The target was an H-type lectin domain-containing protein from Fusarium.

Target sequence: MEVNAKTYSQGHFEGTVWDTKHGSIGEVEAGKGVITRYADGRPTRFTFKTKFDRPPRLQITPLFIDPKSASKQFWIYHLAPSGDQAVDESGFYLKCYGETGLSIQSEYFATAIYTVGDD

Starting antibody Fv, numbered sequentially along each chain: VH: QVQLQESGPGLVKPSETLSLTCTVSGFSISSYFLHWVRQAPGKGLEWLGVIEIMGDTFYNTPFTSRLTISVDTSKNQFSLKLSSVTAADTAVYYCARSYKGGLDHWGQGTLVTVSS VL: EIVLTQSPDFQSVTPKEKVTITCRASQSVGSRLHWYQQKPDQSPKLLIKHASTLESGIPSRFSGSGSGTDFTLTINSLEAEDAATYYCQQNFDYHKTFGQGTKLEIK

Predicted complex (target, then binder):
Amino acid sequence: MEVNAKTYSQGHFEGTVWDTKHGSIGEVEAGKGVITRYADGRPTRFTFKTKFDRPPRLQITPLFIDPKSASKQFWIYHLAPSGDQAVDESGFYLKCYGETGLSIQSEYFATAIYTVGDD
Amino acid sequence: QVQLQESGPGLVKPSETLSLTCTVSGFSISSYFLHWVRQAPGKGLEWLGVIEIMGDTFYNTPFTSRLTISVDTSKNQFSLKLSSVTAADTAVYYCARSYKGGLDHWGQGTLVTVSS
Amino acid sequence: EIVLTQSPDFQSVTPKEKVTITCRASQSVGSRLHWYQQKPDQSPKLLIKHASTLESGIPSRFSGSGSGTDFTLTINSLEAEDAATYYCQQNFDYHKTFGQGTKLEIK
């Protein structure tokens, strides 16, 4: 299986997953954003540029810009409002627990494979 | 078996505080999102608020100054307090839970009448 | 606030017929829309979650479709026990809202 780029720009990538037997069988997006610890407890929404047919699988990588200040503790959850499904076709939610106002840079990789019967 | 049961006074005087408790069985309240929903007689459903697993609360906008939702994990109970009630707060009050979906289990509901 | 508008408000239906109820959101909610059935003097019951996923124990004559702003609940071959009020509810926003309800009666 191959990934064919549809769009590439600094800090963002969109592509299709390709199989020589079936052609285009899925979509991928890589991007970045900031997860914020809001005082009122609401999660941070990330919006995909890709229009997925179904919720993609996600990989999230928090980025620590200054390792010398790594004494702060935080938790990141896939948590939509009221515990609903965290990921949908247009985006996902992340909730940060820890010191109020904490902001964490993160990267994500979203992948959807649209099964065609020959996995 | 999952069950939720509302309890509290059925009659509350205007300007007082409406106080309800939801007692649950078959699950731990610390593992689910816990909601209150009400329904005035002959009317539709109105979501009041939620307390989330990690303790954050979110209230429907008209109720932010009057509503408190809290948990007592030792009793496997969560509660509703609505201050300064009027006749407009007369309704059937439901407790419900959610996790990764909609409100999948509801209590039977309890009618609370606000009357002098 | 995300407003959900159901149509129709009321429908009188013959048994065995197909029934369609719609829910329109004032802004996109993706697939974060749920459907509930409330029979007279009973608590609401979850039917459909995430627009199209049938909840466990719900008869297969119920189905849901849609995404974004336009959603449909379908009952294929209505039964007498399906006389109830049906509500849609969005879970995109942290402030939940319900539609105004659609009451179904049997002729």

All structures and binding effects described here were computed, and none was tested experimentally.

Heavy-chain D56K/G101L was predicted to make binding much weaker than in the starting design. Heavy-chain D56 in CDR-H2 had formed a salt bridge with target K95, while G101 in CDR-H3 had only grazed target G83 and D84. The mutant could not be placed reliably. Repulsion between the lysines was a plausible cause, although the bulkier leucine may also have contributed.

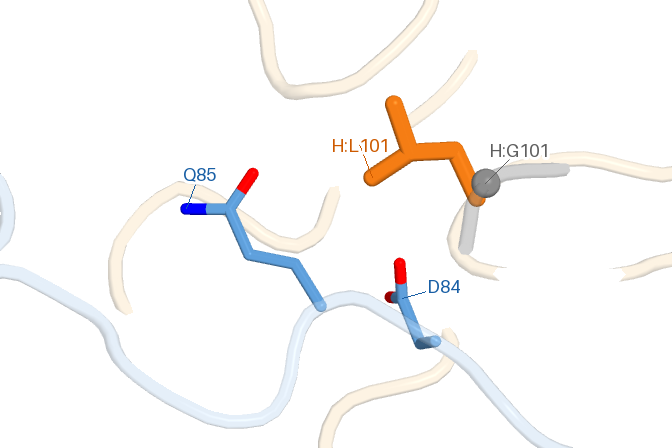
Heavy-chain G101L laid onto the earlier pose near target D84 and Q85, with the old side chain gray, the new one orange and target residues blue. Dashes in these pictures mark polar contacts in a single prediction; the text counts only contacts that most of the models share.

With heavy-chain E52D/M54R, the modelled binder held the target far more firmly, and this became the working design. In CDR-H2, the shorter D52 kept the salt bridge to target K95, gave up a hydrogen bond to the target S82 backbone, and both packed against and hydrogen-bonded to target Y97. Heavy-chain R54 retained the methionine's contact with Y97 and added packing and a hydrogen bond at target Y77. Polar groups that also lie against tyrosine rings seemed to suit this patch, though neither substitution was tested alone.

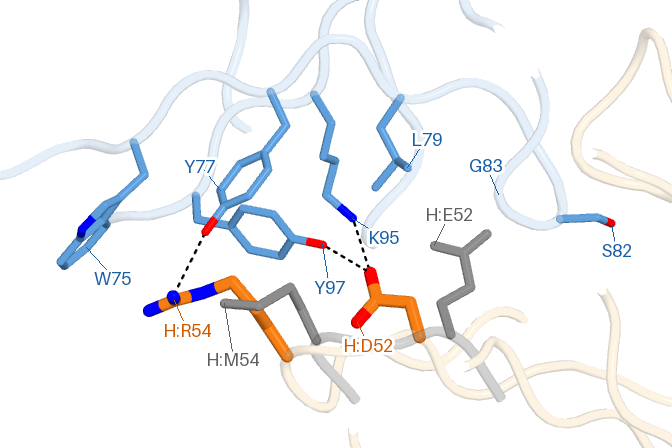
Heavy-chain E52D/M54R with target Y77, S82, K95 and Y97.

Heavy-chain Y99D was compared with the working design, and its predicted binding was judged about equivalent. Tyrosine and aspartate alike only brushed target S82, so this CDR-H3 side chain probably contributed little. The tyrosine was kept.

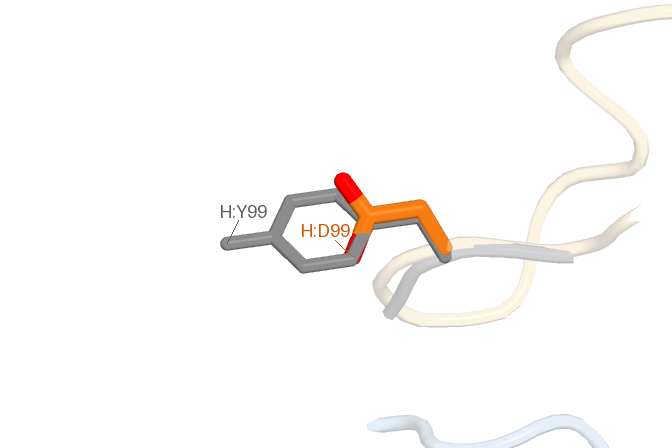
Heavy-chain Y99D, with no target residue close enough to be drawn.

Next came heavy-chain R54V/K100N, which greatly worsened computed binding. Valine lay against target Y77 and K95 but lacked the arginine's hydrogen bond to Y77 and its contact with Y97. Heavy-chain D52 and D56 also lost interactions with target Y97. In CDR-H3, N100 hydrogen-bonded to the target Q85 backbone where the lysine had made only glancing contacts, but this apparently did not compensate.

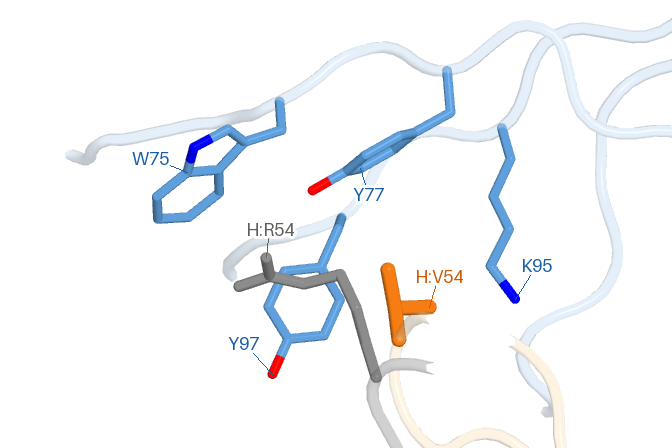
Heavy-chain R54V with target W75, Y77, K95 and Y97.

The heavy-chain S98R/G101V mutant was set against the working design, and its predicted binding was far inferior. Both original CDR-H3 residues had hydrogen-bonded to the backbone of target S82. The arginine instead reached target P81 and formed a salt bridge with D84, the valine hardly engaged, and the pose shifted. Larger side chains may have prevented a close fit to this target loop.

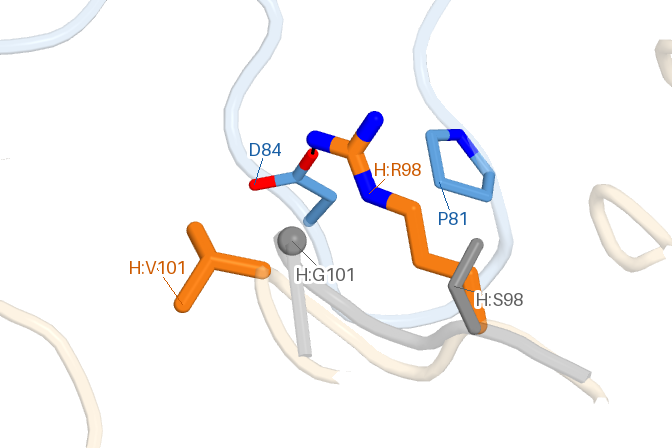
Heavy-chain S98R/G101V near target P81 and D84, with the old binder laid onto the new pose.

For heavy-chain R54L with light-chain N91T, the prediction against the working design read much worse. Leucine packed against target Y77, L79 and K95, but the hydrogen bond to Y77 disappeared, as did the salt bridge from heavy-chain D56 to target R37. In CDR-L3, threonine exchanged the asparagine's hydrogen bonds to target P81 and S82 for one to D84. As with valine, hydrophobic packing at heavy-chain position 54 seemed a poor replacement for arginine.

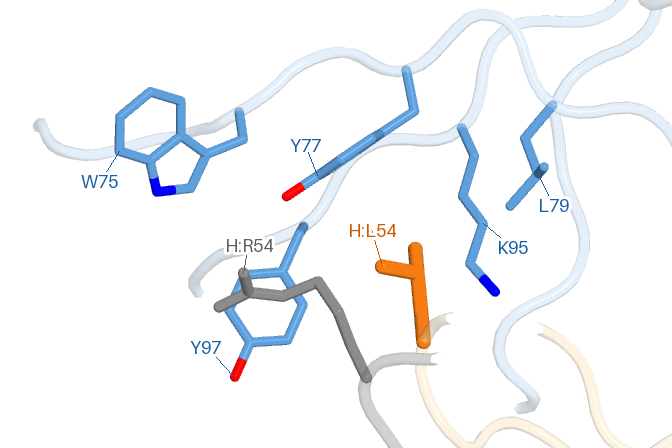
Heavy-chain R54L with target Y77, L79, K95 and Y97.

Light-chain R32E was predicted to make binding far weaker. This CDR-L1 arginine had formed salt bridges with target D84 and D88, hydrogen-bonded to the backbone of Q85 and A86, and rested against Y93. No reliable pose emerged with glutamate. The acidic target loop presumably repelled it, outweighing any benefit from removing a positive charge near target R45.

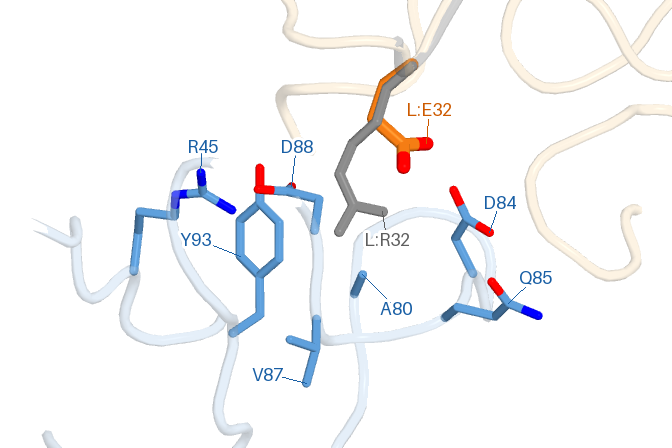
Light-chain R32E laid onto the earlier pose near target R45, D84, Q85, D88 and Y93.

With heavy-chain Y99L and light-chain Y94L, the modelled binder held the target much less firmly. Heavy-chain position 99 stayed peripheral. In CDR-L3, leucine kept the tyrosine's contacts with target R42 and P81 but lost P43, and elsewhere heavy-chain R54 lost its hydrogen bond to target Y77. Since position 99 had tolerated aspartate, losing the broad light-chain ring was the likelier cause.

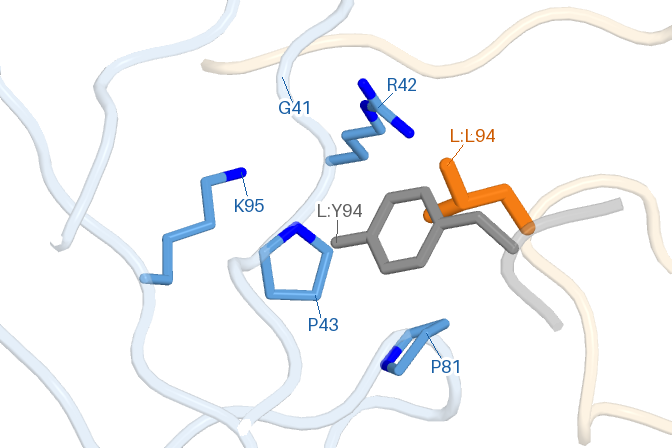
Light-chain Y94L with target R42, P43 and P81.

Light-chain K96L was assessed against the working design, and its predicted binding was judged better, so it was carried forward. Both residues at this CDR-L3 position only skimmed the target around S82. Heavy-chain I53 gained packing against target L79, while light-chain R32 and N91 gave up some hydrogen bonding. The contacts did not clearly explain the gain, though leucine may have avoided the cost of partly burying an unpaired charge.

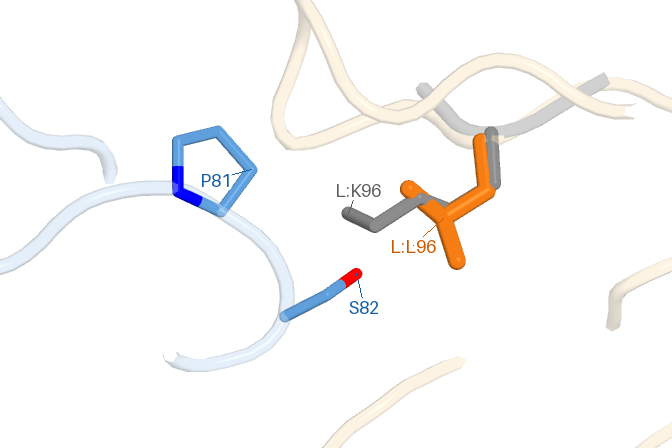
Light-chain K96L with target P81 and S82.

Next came heavy-chain G101N with light-chain H95P, which improved computed binding, and both joined the working design. The asparagine sat loosely by target S82 and D84, without the glycine's backbone hydrogen bond to S82. Neither histidine nor proline in CDR-L3 contacted the target steadily. Heavy-chain H35, I53 and D56 gained packing against target S82, Y77 and D40, respectively, although heavy-chain D52 and light-chain R32 lost salt bridges to target K95 and D84. The benefit may have come indirectly, through loop shape.

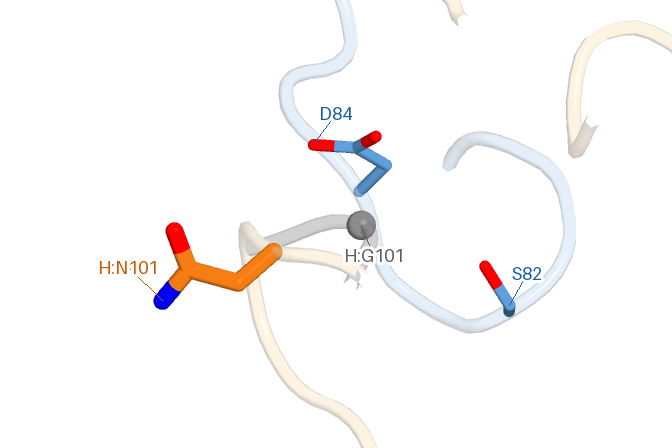
Heavy-chain G101N with target S82 and D84.

Heavy-chain Y99G/N101G was predicted to make little difference to binding and was not adopted. Position 99 remained marginal, while the restored glycine at 101 replaced a loose contact with a backbone hydrogen bond to target D84. Heavy-chain I53 and D56 lost some packing, and light-chain R32 regained its salt bridge to D84. These changes may have cancelled out, and the asparagine did not appear essential.

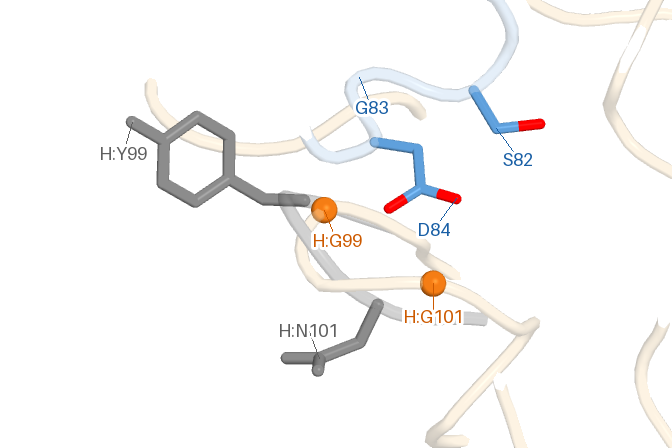
Heavy-chain Y99G/N101G with target S82, G83 and D84.

With heavy-chain D56N, the modelled binder held the target far less firmly. The aspartate had formed salt bridges with target R37 and K95 and nestled against D40, G41 and Y97, whereas asparagine merely grazed K95. Heavy-chain D52 also lost its hold on target Y97. Because aspartate and asparagine are similar in size, this single substitution pointed to the negative charge as the important feature.

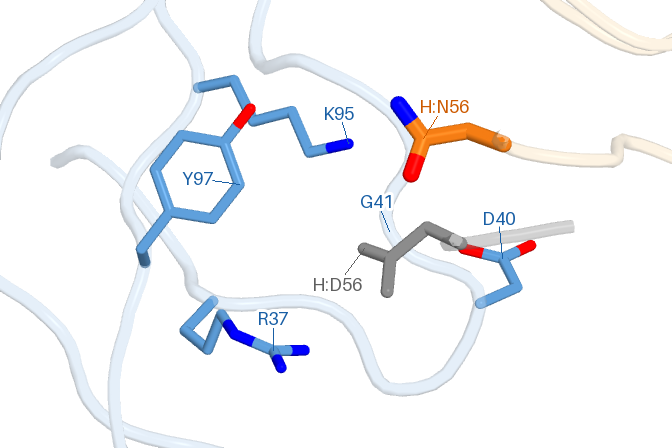
Heavy-chain D56N with target R37, D40, G41, K95 and Y97.

Light-chain R32V/Y94R was compared with the working design, and its predicted binding was judged much worse. Light-chain R32 had paired with target D88, while Y94 had covered target G41, R42, P43 and P81 and hydrogen-bonded to the S82 backbone. The mutant had no dependable pose. Valine could not supply the charge pairing, and the new arginine may have been repelled by target R42.

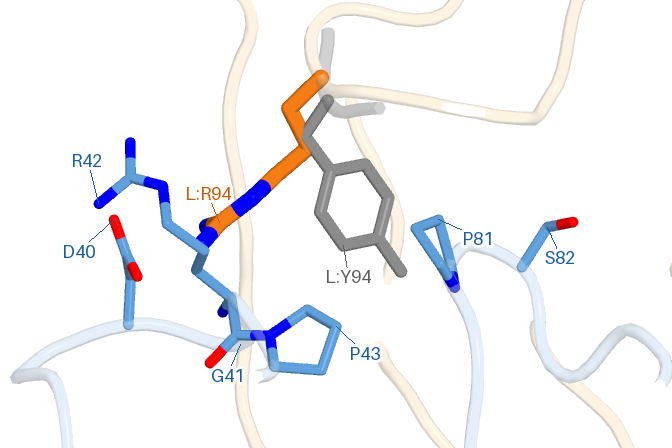
Light-chain Y94R laid onto the earlier pose near target G41, R42, P43, P81 and S82.

Heavy-chain Y99G with light-chain N91T followed, and left computed binding about where it was, so neither was kept. Glycine, like tyrosine, scarcely met the target. Threonine preserved the asparagine's hydrogen bond to target D84 and packed against S82 instead of bonding to it. This tolerance suggested that heavy-chain R54L had been the costly partner in the earlier N91T mutant, although the background had since changed.

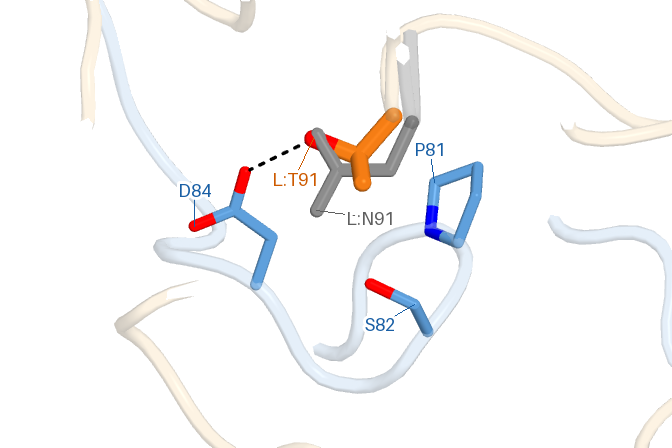
Light-chain N91T with target P81, S82 and D84.

The heavy-chain F33R/I53R mutant was set against the working design, and its predicted binding was far inferior. F33 in CDR-H1 had lain against target L79, S82 and G83, and I53 in CDR-H2 against target Y77 and L79. No trustworthy placement was found for the mutant. The largely nonpolar surface around target L79 probably could not accommodate the long, charged side chains, though their separate effects were unresolved.

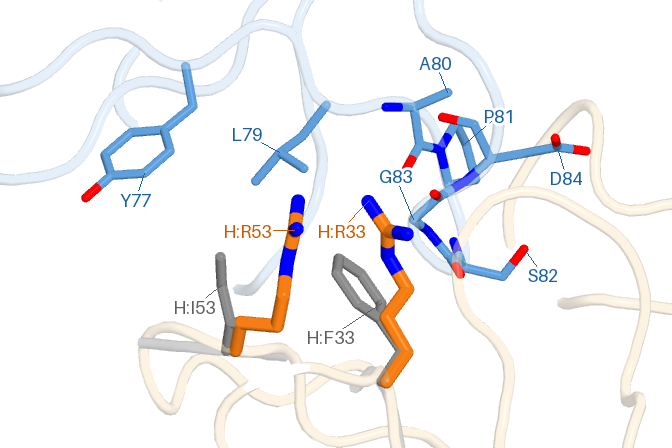
Heavy-chain F33R/I53R laid onto the earlier pose near target Y77, L79, S82 and G83.

For light-chain L96Y, the prediction against the working design read worse. Where leucine had made only faint contact, tyrosine packed against target P81 and hydrogen-bonded to its backbone. However, heavy-chain H35 lost contact with target S82, and heavy-chain D52 left target Y97 while regaining its salt bridge to K95. The larger ring may have won local contacts at the expense of the surrounding fit.

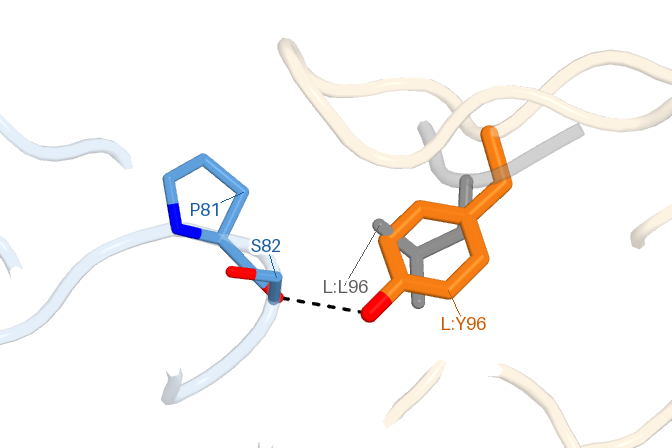
Light-chain L96Y with target P81 and S82.

The best design overall carried heavy-chain E52D/M54R/G101N and light-chain H95P/K96L. It was predicted to bind far better than the starting design, and its interface was modelled with confidence.

Final sequence: VH: QVQLQESGPGLVKPSETLSLTCTVSGFSISSYFLHWVRQAPGKGLEWLGVIDIRGDTFYNTPFTSRLTISVDTSKNQFSLKLSSVTAADTAVYYCARSYKNGLDHWGQGTLVTVSS VL: EIVLTQSPDFQSVTPKEKVTITCRASQSVGSRLHWYQQKPDQSPKLLIKHASTLESGIPSRFSGSGSGTDFTLTINSLEAEDAATYYCQQNFDYPLTFGQGTKLEIK

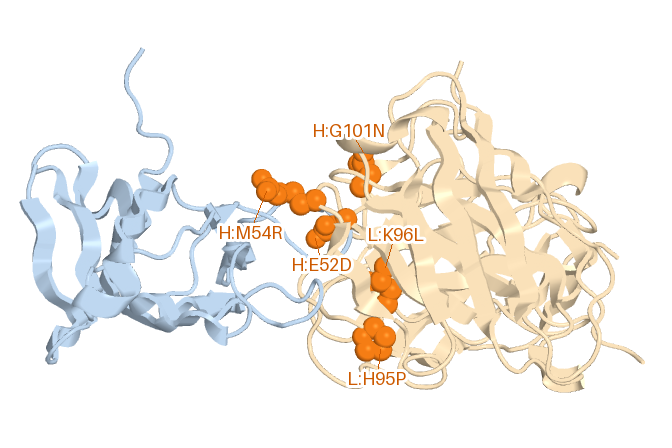
The whole final complex, with the target pale blue, the binder pale orange and side chains that differ from the start shown as orange spheres.

The predictions favored a binder that surrounded the target loop from L79 to D88 and matched the nearby charges. The clearest preferences, each supported by a single substitution, were aspartate at heavy-chain 56 facing target R37 and K95, and arginine at light-chain 32 facing the acidic stretch around target D88. Heavy-chain D52 and R54 were favored together for packing and hydrogen bonding at target Y77 and Y97. Paired substitutions also supported hydrophobic residues at heavy-chain 33 and 53 over target L79, a small serine at heavy-chain 98 beside target S82, and tyrosine at light-chain 94 across target R42, P43 and P81.

At light-chain 96, leucine was preferred to both charged lysine and bulky tyrosine, while heavy-chain 99 appeared permissive. The predictions argued against removing or reversing the key charges, putting aliphatic residues at heavy-chain 54, placing arginines on the nonpolar patch, and crowding CDR-H3 at positions 98 and 101. New contacts at a substituted residue did not ensure better predicted binding when its neighbors lost theirs.